Side-chain edits in a minibinder against 5-hydroxyisourate hydrolase

A tyrosine in a loop near the C-terminus was the landmark of this site on 5-hydroxyisourate hydrolase. Beside it ran strands bearing leucines and serines, offering both nonpolar surface and hydrogen-bond partners to an 86-residue helical minibinder. The structures and binding outcomes described here were all predicted by computer rather than measured.

Target sequence: MGRLTTHVLDTANGCPAAGMQLRLYRHAEALELLISTETNADGRVDQLLLSDDTFVAGRYQLHFDVAAYFRARGHALAEPAFLDVVTLAFGLADEPHYHVPLLVSPWSYSTYRGS

Starting binder: SAEIERRLLAGVDRLFERLADAMARGEPASVRRRLLELFEAQLRKVERELAKDPGDRDLATLVRIMRKFVADLRAGVERQEAKAAQ

In silico complex, binder last:
Amino acid sequence: MGRLTTHVLDTANGCPAAGMQLRLYRHAEALELLISTETNADGRVDQLLLSDDTFVAGRYQLHFDVAAYFRARGHALAEPAFLDVVTLAFGLADEPHYHVPLLVSPWSYSTYRGS
Amino acid sequence: SAEIERRLLAGVDRLFERLADAMARGEPASVRRRLLELFEAQLRKVERELAKDPGDRDLATLVRIMRKFVADLRAGVERQEAKAAQ
Repeated sequence: MGRLTTHVLDTANGCPAAGMQLRLYRHAEALELLISTETNADGRVDQLLLSDDTFVAGRYQLHFDVAAYFRARGHALAEPAFLDVVTLAFGLADEPHYHVPLLVSPWSYSTYRGS
Repeated sequence: SAEIERRLLAGVDRLFERLADAMARGEPASVRRRLLELFEAQLRKVERELAKDPGDRDLATLVRIMRKFVADLRAGVERQEAKAAQ
């Protein structure tokens, strides 16, 4: 049993990253798309990325459409953008809650495993 | 060590939520600067725990991750302060 959540903060504009598109994949032999969604006004996702009923231990990836987000906010980015799709590859095991916070700007990002 | 790491991460989670709330509300730069200082204090806590057990690979990894996280956060706060000074 377990849960997976994320929370995205836009450090360039000093706000939650609202409306950022993201995708969750299971990483078996290939990537299997599980969820395609976007962040809400608080920079969170309205529904759990994995809930107790859907949680399966294994390897995963989250893909965040960072360049598209900053362009929609009016940033003039290079072509191609330095950070385009920020990809986090991680493992889920036996913790009850995996939280994935993302601090992001056009030139850098940070994450850690929260709870 | 895993229990210590879990406790330290819970502290970071609480500070992250406070920062996110401050950003969503448009709190002034001074509030964001204070939250950065609390994150820096939390990093110093993690560094002190590693100093007690320098061979703890989990704590060493946490220190490296938190240093990057705090550095990115600091850069963001400084950019917002510079914009506010315009």

In the starting model, binder Leu9, Val12, Asp13, Ile65 and Phe69 gathered around that tyrosine, target Tyr112. Helix 1 also covered target Leu9, helix 2 reached the backbone of target Gly14, and helix 3 hydrogen-bonded to target Ser108 and Ser110. Each step edited the current lead, meaning the best binder so far, and was judged against it.

Step 1. Changing Ala20 to Trp appeared to compromise predicted binding. The alanine, on helix 1, had rested against target Leu9, whereas the variant could not be placed reliably on the target. An indole probably needed more room than this spot offered, and the alanine stayed.

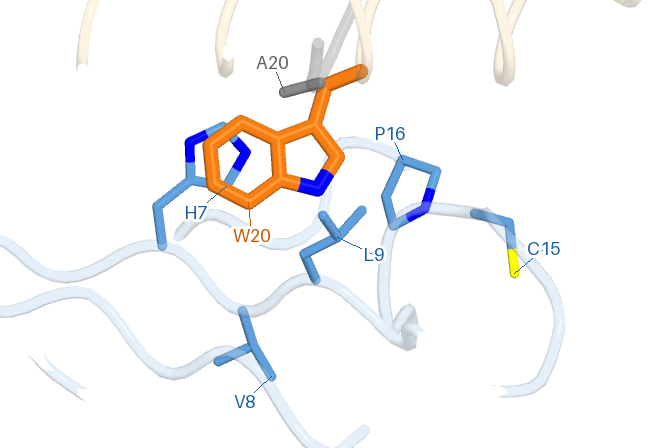
Binder Ala20 to Trp, with the old side chain in gray, the new one in orange, and target residues including His7, Leu9 and Pro16 in blue. The close-ups each come from a single predicted structure, whose polar contacts are dashed; some don't hold up in repeat predictions, and the text doesn't count them.

Step 2. With the edit of binder Leu9 to Val, the target was expected to be held more weakly. This helix 1 leucine had lain against target Tyr112. The valine variant gave no trustworthy complex, so there were no new contacts to explain the loss, and the current lead stood.

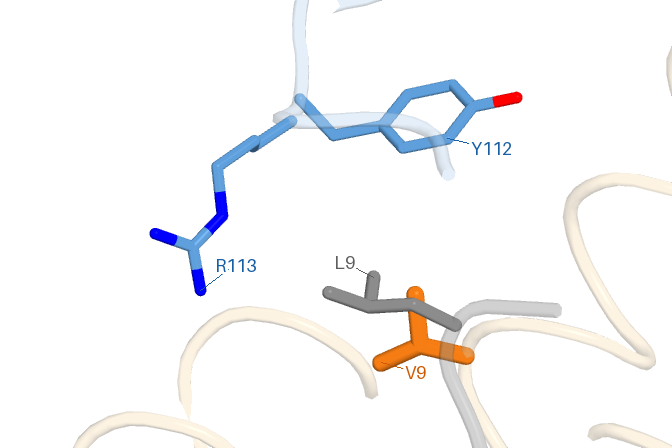
Binder Leu9 to Val, beside target Tyr112 and Arg113.

Step 3. The Asp72 to Tyr variant, modelled with the target, was seemingly a weaker binder. From helix 3, the aspartate had hydrogen-bonded to target Ser108 and Ser110. The variant's placement was uncertain, but a bulky phenol would plausibly struggle to replace a compact carboxylate serving both hydroxyls. The edit was dropped.

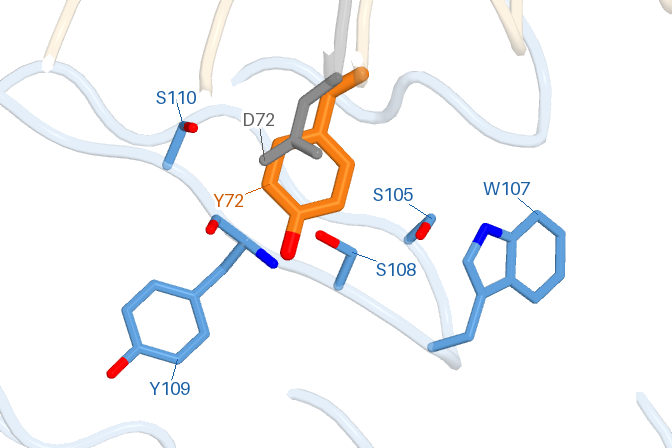
Binder Asp72 to Tyr, laid onto the earlier design's pose, with target Trp107, Ser108 and Ser110.

Step 4. In the predictions, Phe69 to Gln appeared to weaken binding. The ring, on helix 3, had spanned target Leu103, Ser110 and Tyr112, and no convincing arrangement emerged with glutamine. A flexible polar amide was presumably a poor cover for the leucine and tyrosine, and Phe69 remained.

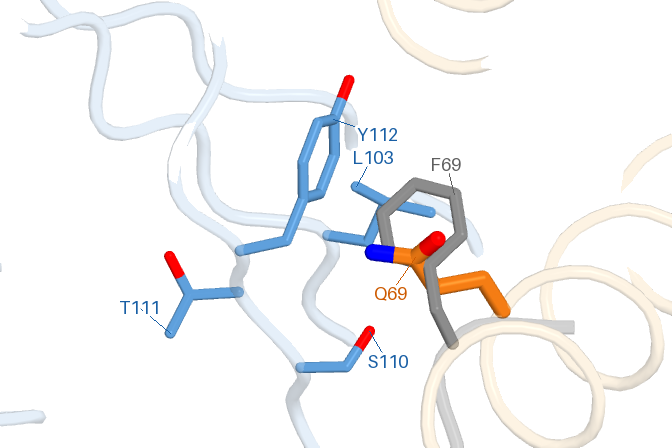
Binder Phe69 to Gln, among target Leu103, Ser110, Thr111 and Tyr112.

Step 5. Adopting Phe69 to Ala was predicted to loosen the hold on the target. Without the ring against target Leu103, Ser110 and Tyr112, the binder again lacked a dependable position, and the edit was set aside. Since alanine is nonpolar, the result suggested that size and shape mattered here too.

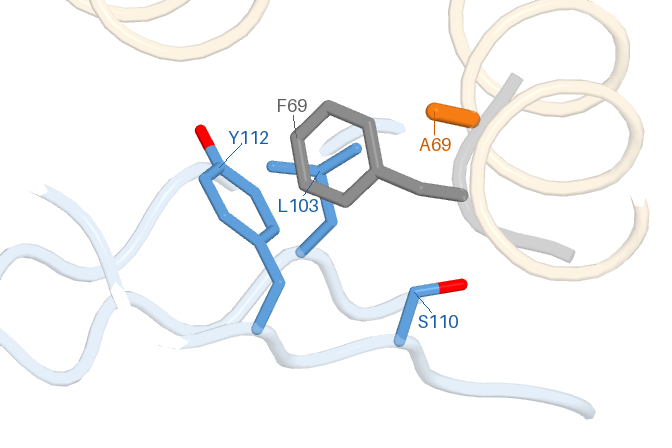
Binder Phe69 to Ala, with target Leu103, Ser110 and Tyr112.

Step 6. The Arg79 to Leu variant was modelled as a far stronger binder. The arginine, on helix 3, had only grazed target Thr11 and Ala12, while the leucine settled against that alanine. A nonpolar side chain likely suited the methyl group better than a long, charged one that is costly to strip of water. This became the current lead.

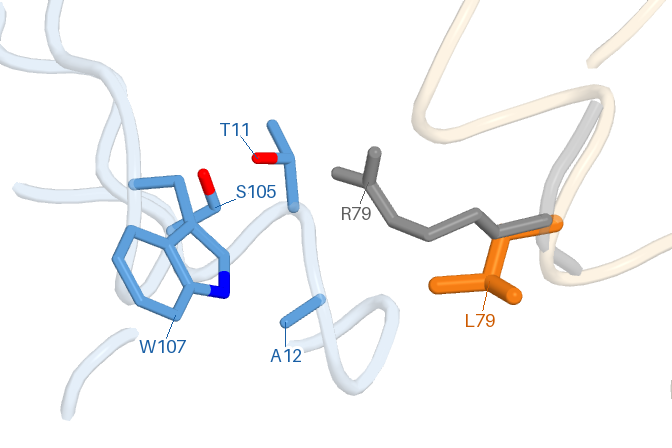
Binder Arg79 to Leu, near target Thr11, Ala12, Ser105 and Trp107.

Step 7. By the calculation, Asp72 to Asn appeared to impair binding. The aspartate's hydrogen bonds to target Ser108 and Ser110 gave way to bonds with target Thr11 and the Leu103 backbone, plus simple packing against Ser108. Binder Lys68 gained a bond from its backbone to target Ser110 but lost those to target Ser108 and the Tyr109 backbone. The carboxylate may have organized this whole polar network, and it was retained.

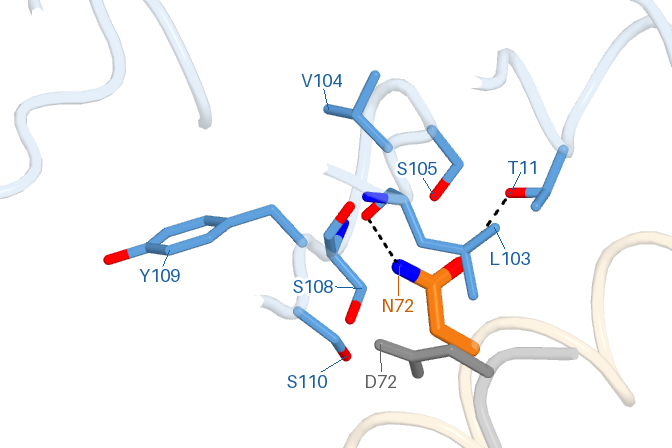
Binder Asp72 to Asn, with target Thr11, Leu103, Ser108 and Ser110.

Step 8. With Ala20 to Gln, the target was expected to be held far more weakly. The alanine had touched target Leu9, but the glutamine variant yielded no credible complex and was discarded. Both an aromatic and a polar replacement had now fared worse, which pointed to limited space as the likely cause.

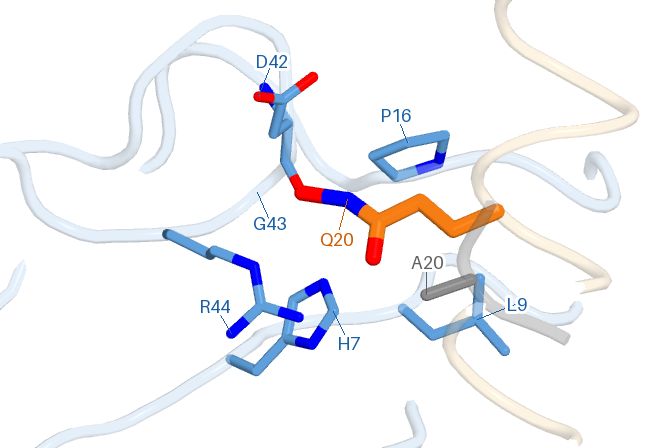
Binder Ala20 to Gln, near target His7, Leu9, Pro16 and Arg44.

Step 9. The modelled Gln80 to Arg variant seemed a much weaker binder. The glutamine, on helix 3, had hydrogen-bonded to the backbone of target Ala12 and leaned on target Gly14. With arginine the binding mode was unresolved, perhaps because its extra length or charge fitted poorly beside that loop. Gln80 was kept.

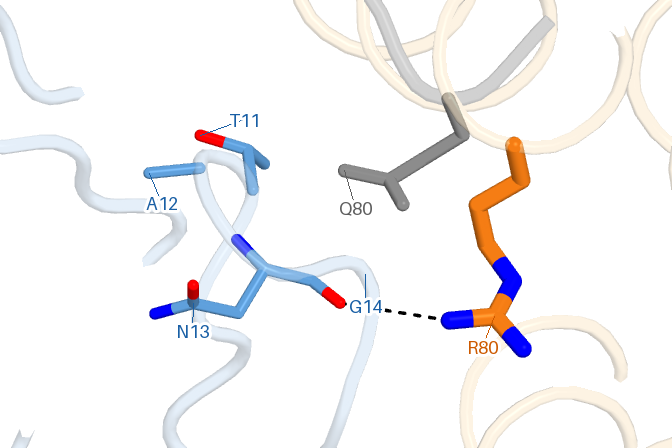
Binder Gln80 to Arg, beside target Thr11, Ala12, Asn13 and Gly14.

Step 10. Binder Leu9 to Val, now made alongside Leu79, appeared to boost predicted binding. Valine lay against target Tyr112 as leucine had, and binder Arg32 gained packing against target Gly14. The same edit had fared worse in step 2, where the only difference was arginine at binder position 79. The contacts did not explain the reversal, which may have reflected a better-anchored binder or variability in the prediction. The valine was carried forward.

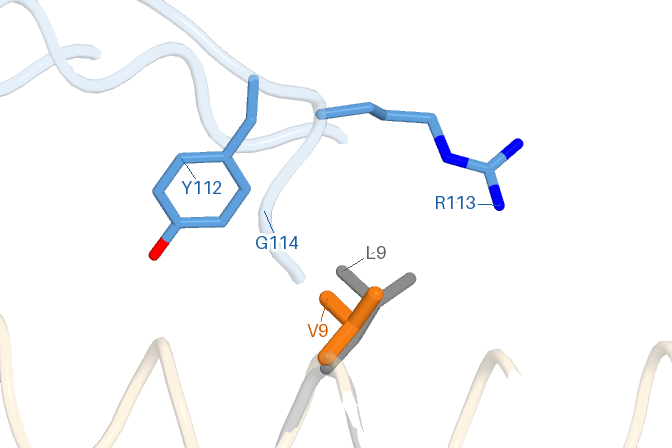
Binder Leu9 to Val, with target Tyr112, Arg113 and Gly114.

Step 11. Taking Phe16 to Met was predicted to slacken the grip on the target greatly. This helix 1 ring had nestled among target His7, Leu9, Pro101 and Leu103, and the methionine variant could not be positioned with any assurance. Methionine is also hydrophobic, so the patch probably called for the breadth and rigidity of a ring. The current lead was unchanged.

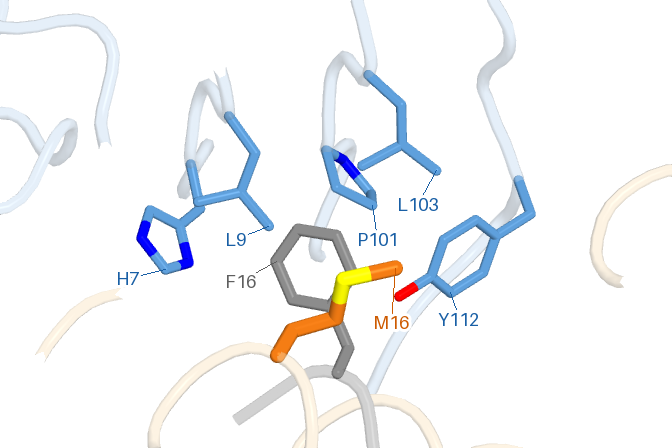
Binder Phe16 to Met, among target His7, Leu9, Pro101 and Leu103.

Step 12. The Phe69 to Arg variant looked a far weaker binder when modelled. The ring's fit against target Leu103, Ser110 and Tyr112 was replaced by no well-defined interface, and the edit was rejected. Burying a charge would be costly, though the simplest reading of all three replacements was that none reproduced the aromatic packing.

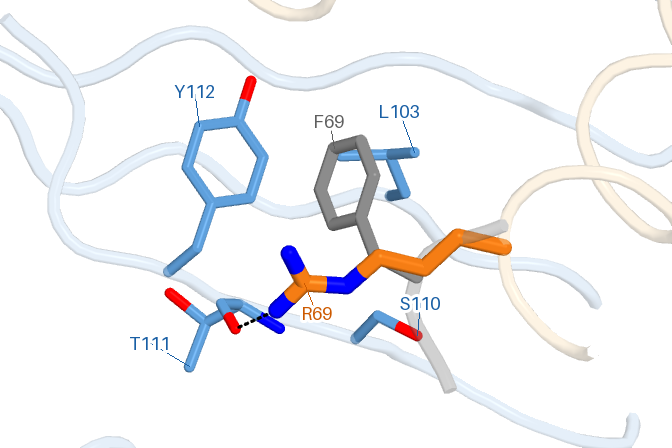
Binder Phe69 to Arg, with target Leu103, Ser110, Thr111 and Tyr112.

Step 13. As computed, Ile65 to Gln appeared to strengthen binding. Both side chains reached from helix 3 to lie against target Tyr112, so the contact changes were elsewhere. Binder Glu5 gained a salt bridge to target Arg113 and binder Lys68 packed against target Ser110, while binder Leu73 lost touch with target Leu103. Glutamine may have allowed a small shift in seating while its methylenes still met the ring. It joined the current lead.

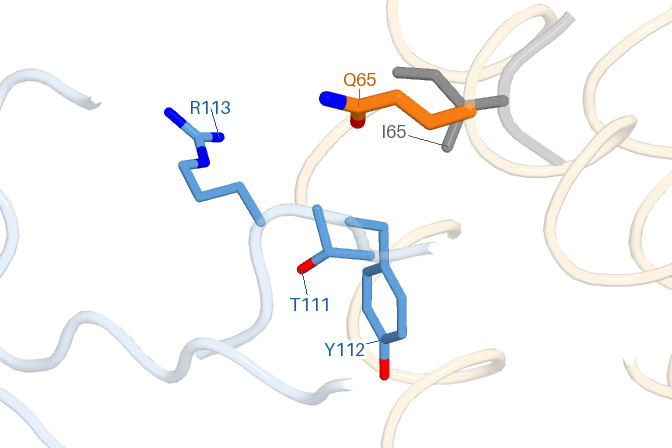
Binder Ile65 to Gln, beside target Thr111, Tyr112 and Arg113.

Step 14. With Val12 to Met, the target was expected to be held about as tightly as before. The methionine, on helix 1, kept valine's packing against target Tyr112 and added a hydrogen bond to it from the binder backbone. Binder Glu17 also gained a bond to target His7. These additions brought no evident advantage, and the edit was not taken up at this step.

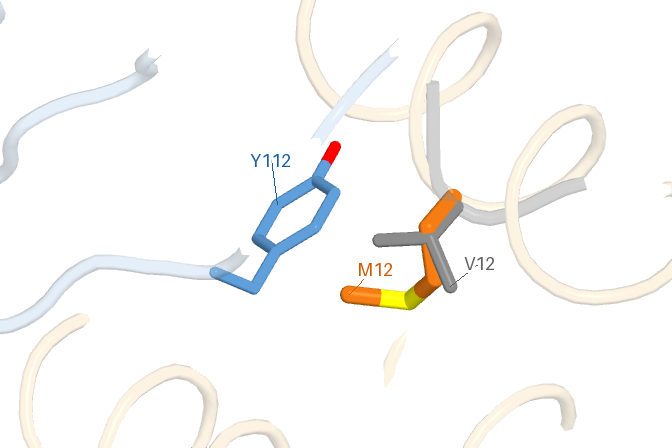
Binder Val12 to Met, next to target Tyr112.

Step 15. The variant combining Val12 to Met, Val46 to Ala and Ala84 to Glu was seemingly a stronger binder in the model. Met12 again added a backbone hydrogen bond to the packing against target Tyr112, and binder Glu17 bonded to target His7, while binder Gln80 lost its contacts with target Ala12 and Gly14. Binder positions 46, on helix 2, and 84, on helix 3, made no lasting contact with the target before or after. The methionine alone had been neutral, so the gain belonged to the combination, for reasons the contacts left unclear. All three edits were kept.

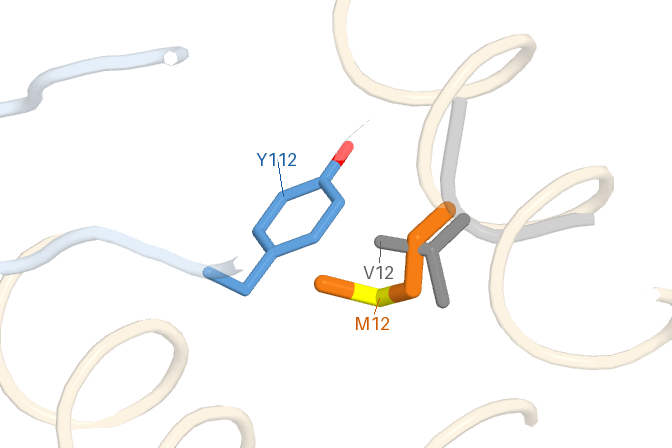
Binder Val12 to Met, one of the combined edits, with target Tyr112.

Step 16. Glu17 to Arg appeared neutral for predicted binding. The glutamate, on helix 1, had hydrogen-bonded to target His7 and formed a salt bridge with target Arg44, which the arginine merely brushed. Those polar contacts may have been worth little more than the interactions with water they replaced. The current lead kept its glutamate.

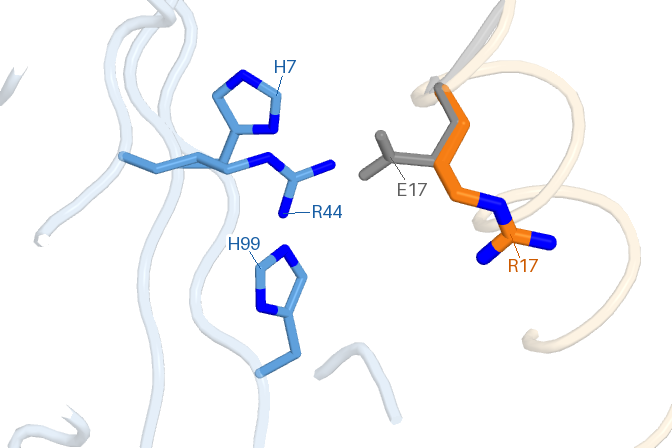
Binder Glu17 to Arg, near target His7, Arg44 and His99.

The best design overall came from step 15 and carried Leu9 to Val, Val12 to Met, Val46 to Ala, Ile65 to Gln, Arg79 to Leu and Ala84 to Glu. It was predicted to bind far better than the start, with a confidently modelled interface. In that complex, binder Val9 lay against target Gly114, and binder Lys83 hydrogen-bonded to the backbone of target Ala12.

Final binder: SAEIERRLVAGMDRLFERLADAMARGEPASVRRRLLELFEAQLRKAERELAKDPGDRDLATLVRQMRKFVADLRAGVELQEAKEAQ

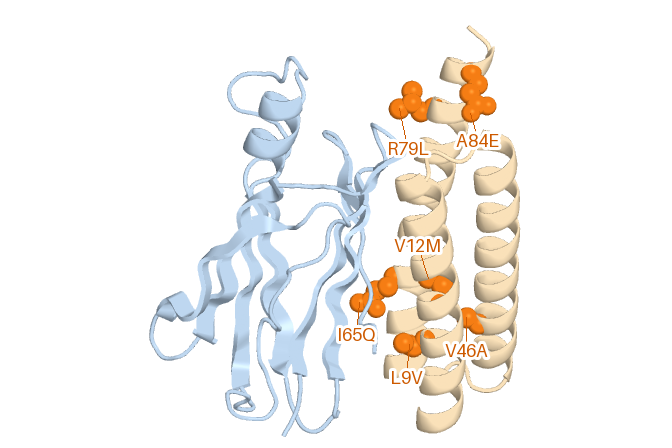
The whole final complex, with the target in pale blue, the binder in pale orange, and side chains that differ from the start as orange spheres.

Against this target, the predictions favored an aromatic core, with binder Phe16 over target His7, Leu9 and Pro101, and binder Phe69 bridging target Leu103 and Tyr112. Nearby they preferred a small residue at binder position 20, against target Leu9, and a carboxylate at binder position 72 for target Ser108 and Ser110. At binder position 79, facing target Ala12, nonpolar leucine was much preferred to arginine. Binder Asp13, Leu19, Met23, Ala24, Arg32 and Lys68 also lined the interface, but were never varied.

The binder positions around the target's tyrosine loop were more accommodating. The predictions favored glutamine over isoleucine at 65, accepted valine or methionine at 12, and preferred valine at 9 only once Leu79 was present. Further along helix 1, position 17 tolerated either charge. The binder edits they argued against were replacing either core phenylalanine, enlarging Ala20, exchanging Asp72 even for its amide, and putting arginine at position 80.